Student: The target is an HTH cro/C1-type domain-containing protein: MHIADGVGERLKEERERLGLSQTEFGTRLRVSRGTQKNYELGANSLDLRYVAALVDQGIDAGYVLTGLRSPAPGQGLKPDEAELVDQYRRLPVDDQKTVRRIVKSMAAEAAEASK

The starting antibody Fv, numbered sequentially along each of its heavy (HC) and light (LC) chains, is: VH: EVQLVESGGGLVQPGGSLRLSCAASGFTFSNYNMNWVRQAPGKGLEWVGEIKTKSTSYTTHYAESVKGRFTISRDDSKNSLYLQMNSLKTEDTAVYYCARRGGTPYDDIDSNDGLDPWGQGTTVTVSS VL: DIVMTQTPLSLSVTPGQPASISCKSSQSLVADDGVMDVNWVLQKPGQSPQRLIYEGTTLESGVPDRFSGSGSGTDFTLKISRVEAEDVGVYYCMQDAGRFTFGQGTKLEIK

Predicted starting complex, target first:
């Protein structure tokens, strides 16, 4: 399973869980309804600005991107995981984007290799 | 004045090949997923396929009736969309339209999904 | 693929009278907020298709307000309140909830 598979479906799932229309959700994320719909259909790739906006709105972007649910904030994190998250939050925005891309790629490779 | 102009239609024998072009102007072509739609004589509209943008690796999708025989490509530097048609059959006889898909994150003014605008069409006749 | 079934396939209307065209989809095209993934497209004689209505009810710029779209669930309707000579052509419904599919078309003629 590649990490990118099902991104649109999980995005739709998260929007529906929040009870928001495509218009309302898109407005929060600064995209039109048409753009939001096409993200959900997989017609367009999510850009990193949009992914950052998901995080800013408290949406589980990790789940959208990977299919893996985050535990509740502070819950379920081992000490080394909590330290990683803390260090990540201290990074400049551009470095945060780079770390997310690296982690996504490594997780996708690990998942493919275990098949 | 967004414009799409198709060309390359003509008469071809069954089993032959033909390449259609669609010239785009008046918008940032590289930002939009592009589509081919055809219309057989006296019949309705049939979606042929779509090509996505560079950010989605130019992925293509095709109607089952043309898969394996038709190839959609684009050249963003020339604002051009192409349809390569191989192994043509008489049922491929149609007017072929290119059409722009909306709902792009790069141009919020015309961010509605669907197909707008459409080109004028180019006629392909496949007969023995 | 989502099947779009359009009725009638042909319609002959006296100028000034209303016209109604129906389109039925094989699955719901209506979002939670009532927005519909349905477009109406007109092909006038000798011309290429042009979009009239998107999102089920929203008119394109320049389309007269005698055109309207409505629907719910799987049933969608295009209405023309007073048909005029320039309205002749073939009307298609199209869905954009998935891979694009079209209804069969409705040819509108003036009696």
């Amino acid at each position: 399973m590649h990490i990118a598979d099902g991104v649109g479906e999980r995005l739709k799932e998260e929007r529906e869980r929040l009870g928001l229309s495509q218009t309302e959700f898109g407005t929060r994320l600064r995209v039109s309804r048409g753009t939001q719909k096409n993200y959900e259909l997989g017609a367009n790739s999510l850009d990193l600005r949009y992914v950052a906006a998901l995080v800013d709105q408290g949406i589980d972007a990790g789940y959208v991107l990977t299919g893996l649910r985050s535990p509740a904030p502070g819950q379920g994190l081992k000490p080394d995981e909590a330290e990683l998250v803390d260090q990540y939050r201290r990074l400049p925005v551009d470095d945060q984007k780079t770390v997310r891309r690296i982690v996504k790629s490594m997780a996708a490779e690990a998942a493919e290799a275990s098949k | 004045e967004v414009q799409l102009v198709e060309s390359g239609g003509g008469l071809v024998q069954p089993g032959g090949s033909l390449r259609l072009s669609c010239a785009a102007s008046g918008f940032t072509f590289s930002n939009y997923n592009m589509n081919w739609v055809r219309q057989a004589p006296g019949k309705g509209l049939e979606w042929v396929g779509e090509i996505k943008t560079k950010s989605t690796s130019y992925t293509t999708h095709y109607a089952e009736s043309v898969k394996g025989r038709f190839t959609i490509s684009r050249d963003d530097s020339k604002n051009s969309l192409y349809l390569q048609m191989n192994s043509l059959k008489t049922e491929d006889t149609a007017v072929y339209y290119c059409a722009r898909r909306g709902g792009t994150p790069y141009d919020d003014i015309d961010s509605n999904d669907g197909l707008d605008p459409w080109g004028q069409g180019t006629t392909v006749t496949v007969s023995s | 693929d989502i099947v779009m079934t359009q009725t009638p396939l042909s319609l002959s209307v006296t100028p000034g009278q209303p016209a109604s065209i129906s389109c039925k989809s094989s699955q719901s095209l209506v979002a939670d907020d009532g927005v519909m993934d349905v477009n109406w497209v007109l092909q006038k004689p000798g011309q290429s298709p042009q979009r009239l209505i998107y999102e089920g009810t929203t008119l394109e710029s320049g389309v007269p307000d005698r055109f309207s779209g409505s629907g719910s669930g799987t049933d969608f309707t295009l209405k023309i309140s007073r048909v005029e000579a320039e309205d002749v052509g073939v009307y298609y419904c199209m869905q954009d909830a998935g891979r694009f599919t079209f209804g069969q078309g409705t040819k509108l003629e003036i009696k």

Tutor: All structures and outcomes here are a model's predictions, with no experimental confirmation.

Student: What does HC K52->L do? The lysine hydrogen-bonds to the backbone of target G42 and rests against A43.

Tutor: This candidate ranks higher and becomes the current lead. Leucine keeps the contact with target A43 but loses the hydrogen bond, and HC T56 loosens from target N44 and S45. A nonpolar contact apparently suffices here.

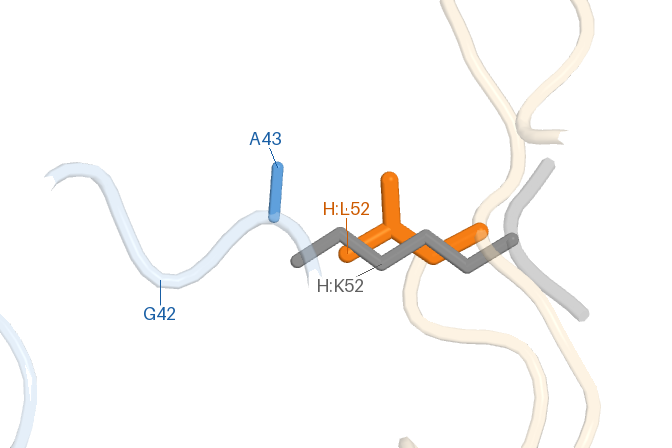
HC K52->L beside target G42 and A43, with the old side chain gray, the new one orange and target residues blue. Dashes in these pictures mark polar contacts in a single prediction; only those that persist from model to model count as bonds in the text.

Student: And HC T104->H / LC D37->Q? The threonine's backbone bonds to target T35, while the aspartate forms salt bridges with target R33 and K37.

Tutor: It is far less likely to bind, by the model, which cannot place it reliably. Removing a negative charge beside two positive residues is a plausible cause, though the histidine may contribute.

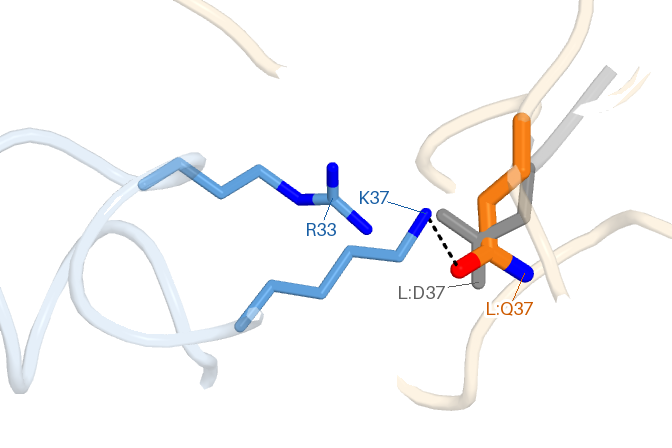
LC D37->Q with target R33 and K37.

Student: What about HC G102->L / LC D32->T? The glycine's backbone bonds to target N38, and the aspartate has no stable contact.

Tutor: The pair is superior by the score, so both mutations join the current lead. Leucine preserves the backbone bond, and threonine just grazes target S21. These contacts don't explain the gain or show which mutation supplies it.

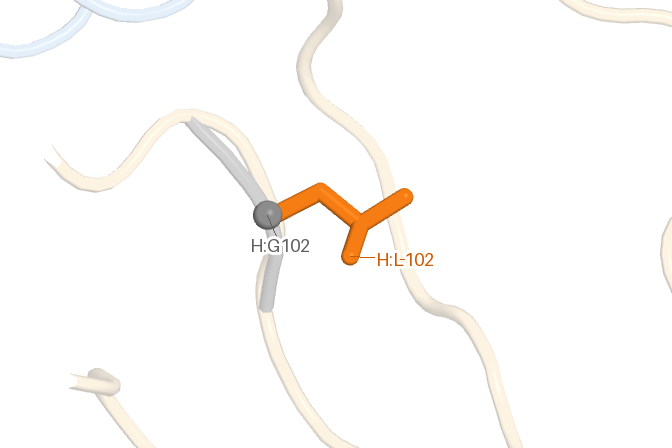
HC G102->L, with no target residue near enough to draw.

Student: How does HC P105->A / HC D113->N fare? The proline nestles against target T35, Y39 and N44, and the aspartate forms a salt bridge with target K37.

Tutor: It ranks far lower than the current lead. Alanine hardly reaches the proline's partners. Asparagine gives up the salt bridge but still touches target K37, and hydrogen-bonds to N38 and the G34 backbone. Losing the proline's packing and rigidity may be the larger cost.

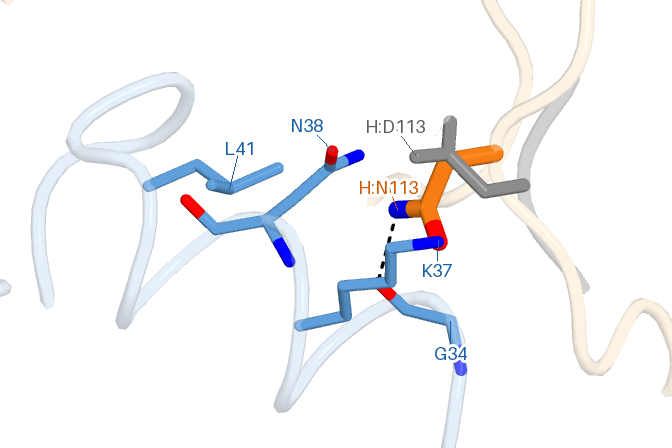
HC D113->N among target G34, K37, N38 and L41.

Student: Next is LC D33->T / LC D37->E. The first aspartate hydrogen-bonds to target S21, and the second pairs with target R33 and K37.

Tutor: This one is far inferior by the score, with no trustworthy pose. Glutamate keeps the charge but is longer, so exact reach may matter. Alternatively, threonine may disrupt the bond to target S21.

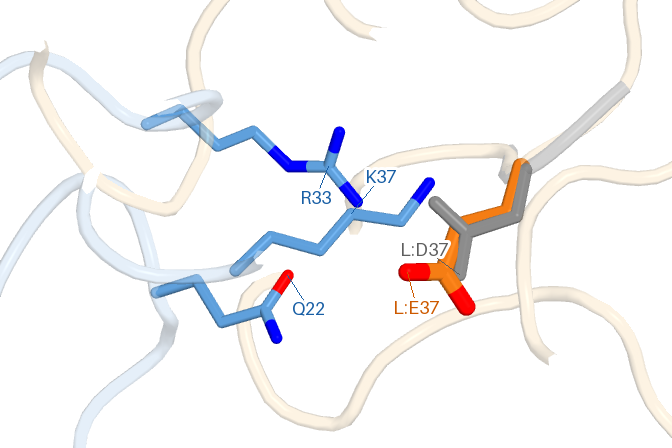
LC D37->E, overlaid on the earlier design's pose, near target Q22, R33 and K37.

Student: And HC T56->Y / HC P105->L? The threonine only brushes target A43 and S45, while the proline sits against target T35, Y39 and N44.

Tutor: By the model, binding is much less likely, and the pose is too uncertain to read. Either larger side chain could crowd the interface, or the loop may need proline's stiffness.

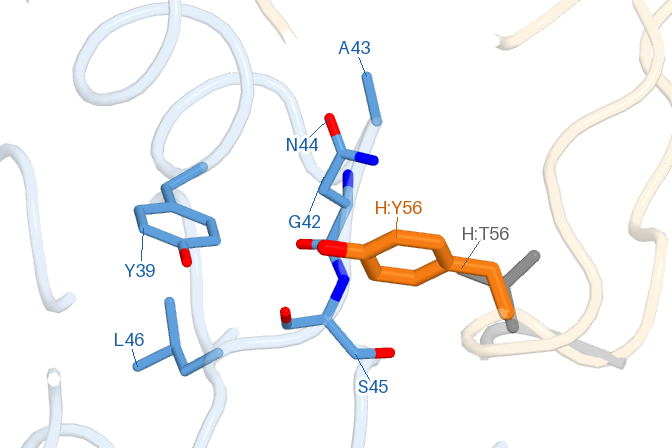
HC T56->Y, overlaid on the earlier design's pose, near target residues including A43, N44 and S45.

Student: What happens with HC R101->T / HC D113->W? The arginine hydrogen-bonds to target N38, and the aspartate pairs with target K37.

Tutor: It ranks much lower. Threonine makes no lasting contact, while tryptophan spreads over target G34, K37, N38 and L41 and bonds to N38. New bonds to target N44 appear, but HC G103 and T104 lose their backbone bonds to target T35. The added bulk may displace the loop, and the arginine may be missed too.

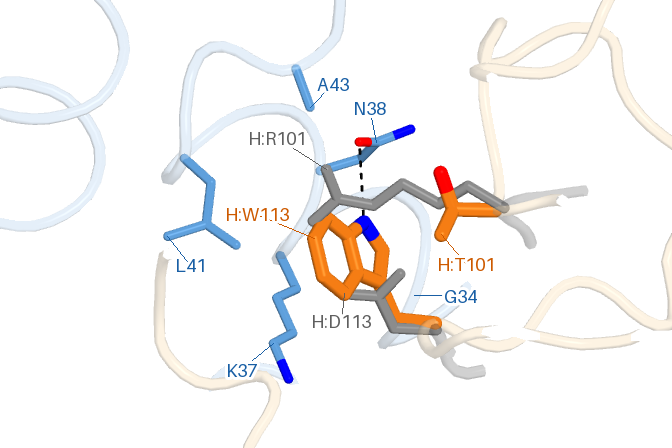
HC R101->T / HC D113->W with target G34, K37, N38, L41 and A43.

Student: What about LC M36->L? The methionine has no consistent target contact.

Tutor: That is inferior by the score. Leucine has none either, so contacts offer no explanation. An effect on the surrounding loop is possible.

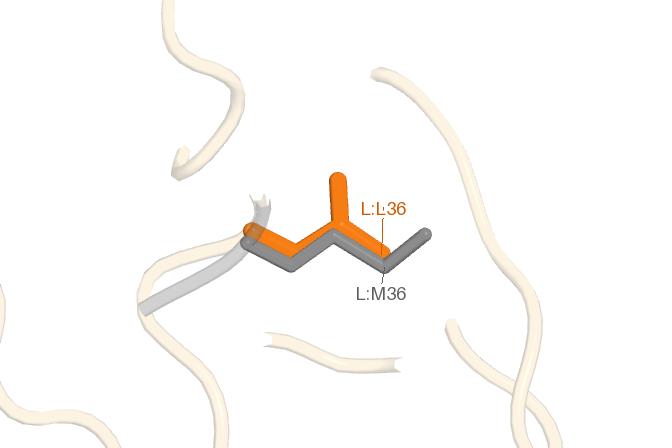
LC M36->L, with no target residue within drawing range.

Student: And HC T56->I / HC P105->D? Again, the threonine skims target A43 and S45, and the proline lies against target T35, Y39 and N44.

Tutor: The candidate ranks far lower. Isoleucine gains packing against target N44 and S45, but aspartate scarcely meets T35 and N44, and HC G103 loses its bond to target T35. A charged group probably substitutes poorly for the nonpolar ring.

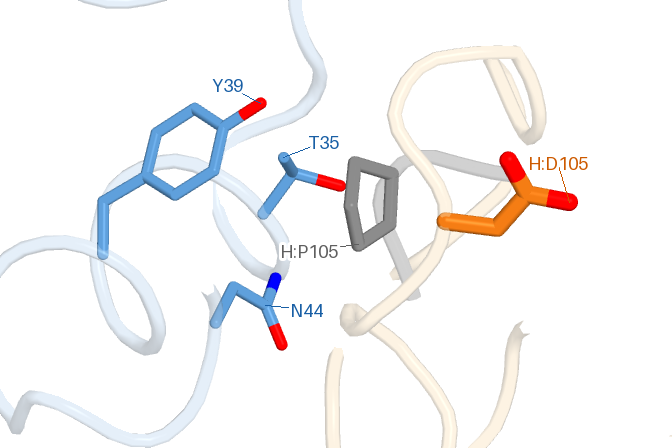
HC P105->D with target T35, Y39 and N44.

Student: How about HC S111->Y? The serine shares a backbone-to-backbone hydrogen bond with target G34.

Tutor: It is less likely to bind, by the model. The bond disappears, and tyrosine only grazes target S32 and G34. A small side chain may be what lets the backbones approach.

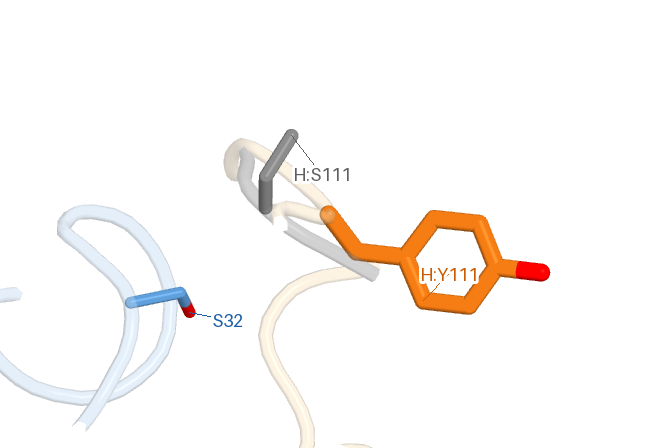
HC S111->Y beside target S32.

Student: What of HC S55->Y / LC E55->Q? The serine's backbone bonds to target S45, and the glutamate forms a salt bridge with target R33.

Tutor: The pair ranks lower. Tyrosine retains the backbone bond, whereas glutamine makes only faint contact with target R33. That suggests the lost charge matters, although neither mutation is tested alone.

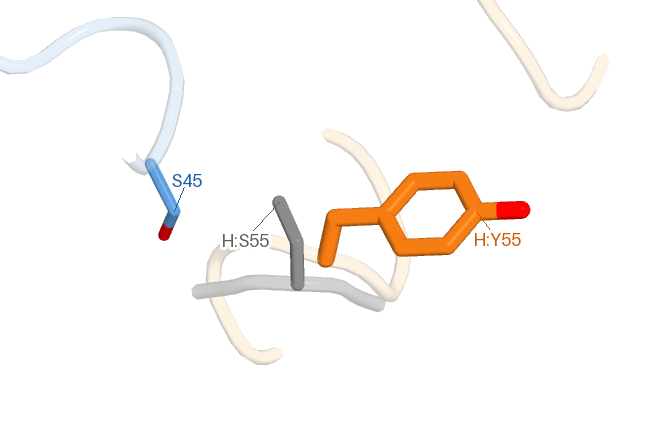
HC S55->Y beside target S45.

Student: And HC D113->N / LC A31->D? The aspartate pairs with target K37, while the alanine has no regular partner.

Tutor: This candidate is more likely to bind, by the model, and becomes the current lead. HC N113 hydrogen-bonds to target K37 and N38. LC D31 forms a salt bridge with target R15, touches S21 and bonds to the Q22 backbone. HC D108 also engages target V31 and S32. The new charge pair plausibly helps, but the credit cannot be divided. Since asparagine is tolerated here, HC P105->A looks the likelier culprit in the earlier pairing.

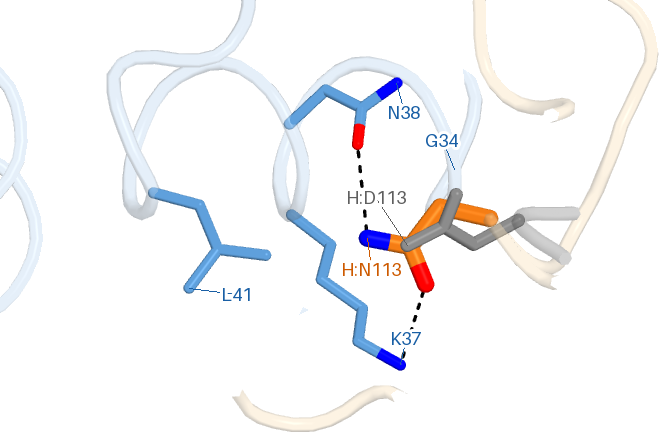
HC D113->N with target G34, K37, N38 and L41.

Student: What does HC S111->Q / LC D31->S do? The serine's backbone now bonds to target R33 and G34, and the aspartate holds target R15, S21 and Q22.

Tutor: By the score, it is inferior. Glutamine merely brushes target S32 and G34, LC S31 loses the aspartate's contacts, and HC D108 lets go of target V31 and S32. Gains elsewhere, including a bond from LC D33 to target T23, apparently don't compensate. Either mutation could be responsible.

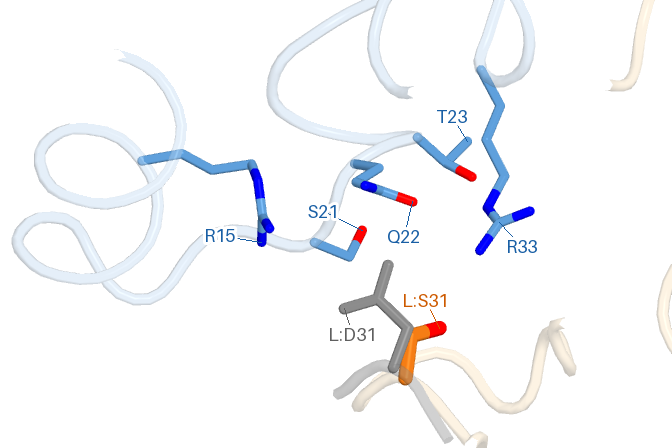
LC D31->S near target R15, S21, Q22, T23 and R33.

Student: And HC L102->I? The leucine bonds to target N38 through its backbone.

Tutor: It ranks far lower. That bond survives, but HC D108 loses its hold on target V31 and S32. Unlike leucine or glycine, isoleucine branches right next to the backbone, which may reshape the loop.

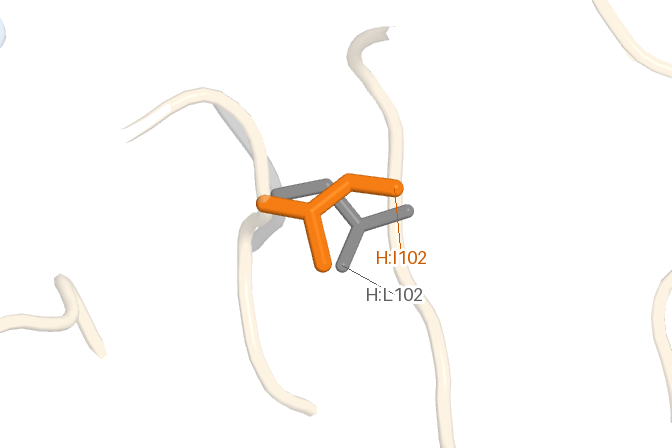
HC L102->I, with no target residue close enough to show.

Student: What about HC P105->D alone? In the current lead, the proline rests on target Y39 and N44.

Tutor: The model finds it less likely to bind. Aspartate keeps contact with target Y39 but not N44, which HC T56 now touches, and HC D108 again loses target V31 and S32. Proline probably provides both packing and loop shape.

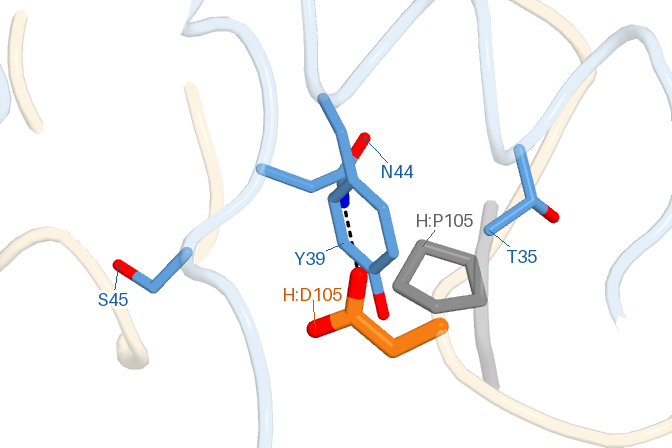
HC P105->D among target T35, Y39, N44 and S45.

Student: Which design comes out best overall?

Tutor: The one carrying HC K52->L / HC G102->L / HC D113->N / LC A31->D / LC D32->T. It ranks far higher than the start, with moderate confidence in its predicted interface.

Its sequence is: VH: EVQLVESGGGLVQPGGSLRLSCAASGFTFSNYNMNWVRQAPGKGLEWVGEILTKSTSYTTHYAESVKGRFTISRDDSKNSLYLQMNSLKTEDTAVYYCARRLGTPYDDIDSNNGLDPWGQGTTVTVSS VL: DIVMTQTPLSLSVTPGQPASISCKSSQSLVDTDGVMDVNWVLQKPGQSPQRLIYEGTTLESGVPDRFSGSGSGTDFTLKISRVEAEDVGVYYCMQDAGRFTFGQGTKLEIK

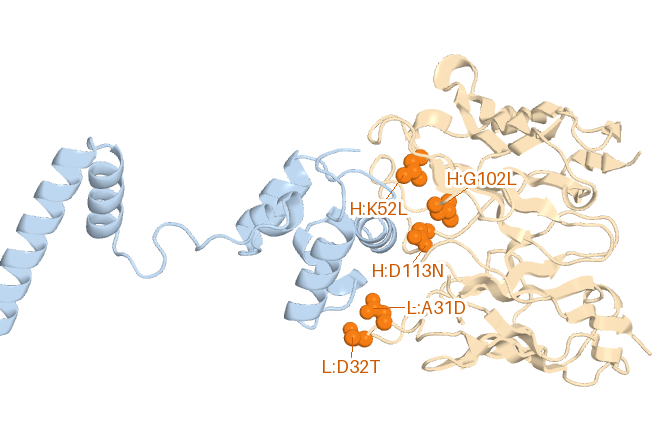
The final complex, with the target pale blue, the binder pale orange and side chains that differ from the start as orange spheres.

Student: So what does this target want from a binder?

Tutor: The predictions favor light-chain acids facing its positive residues: LC D31 at target R15, LC D37 at target R33 and K37, LC E55 at target R33, and LC D96 at target K37. LC D33 adds a hydrogen bond to target S21.

They also favor a heavy-chain CDR3 whose backbone lies close along target S32 to N38. That goes with leucine at HC 102, proline at HC 105 and a small serine at HC 111, while HC D108 and N113 supply side-chain hydrogen bonds. Nearby, leucine at HC 52 suits target A43.

They disfavor replacing HC P105, enlarging HC S111, and putting isoleucine at HC 102 or leucine at LC 36. On the less certain evidence of paired mutations, they also argue against altering LC D37, neutralizing LC E55 or placing tryptophan at HC 113.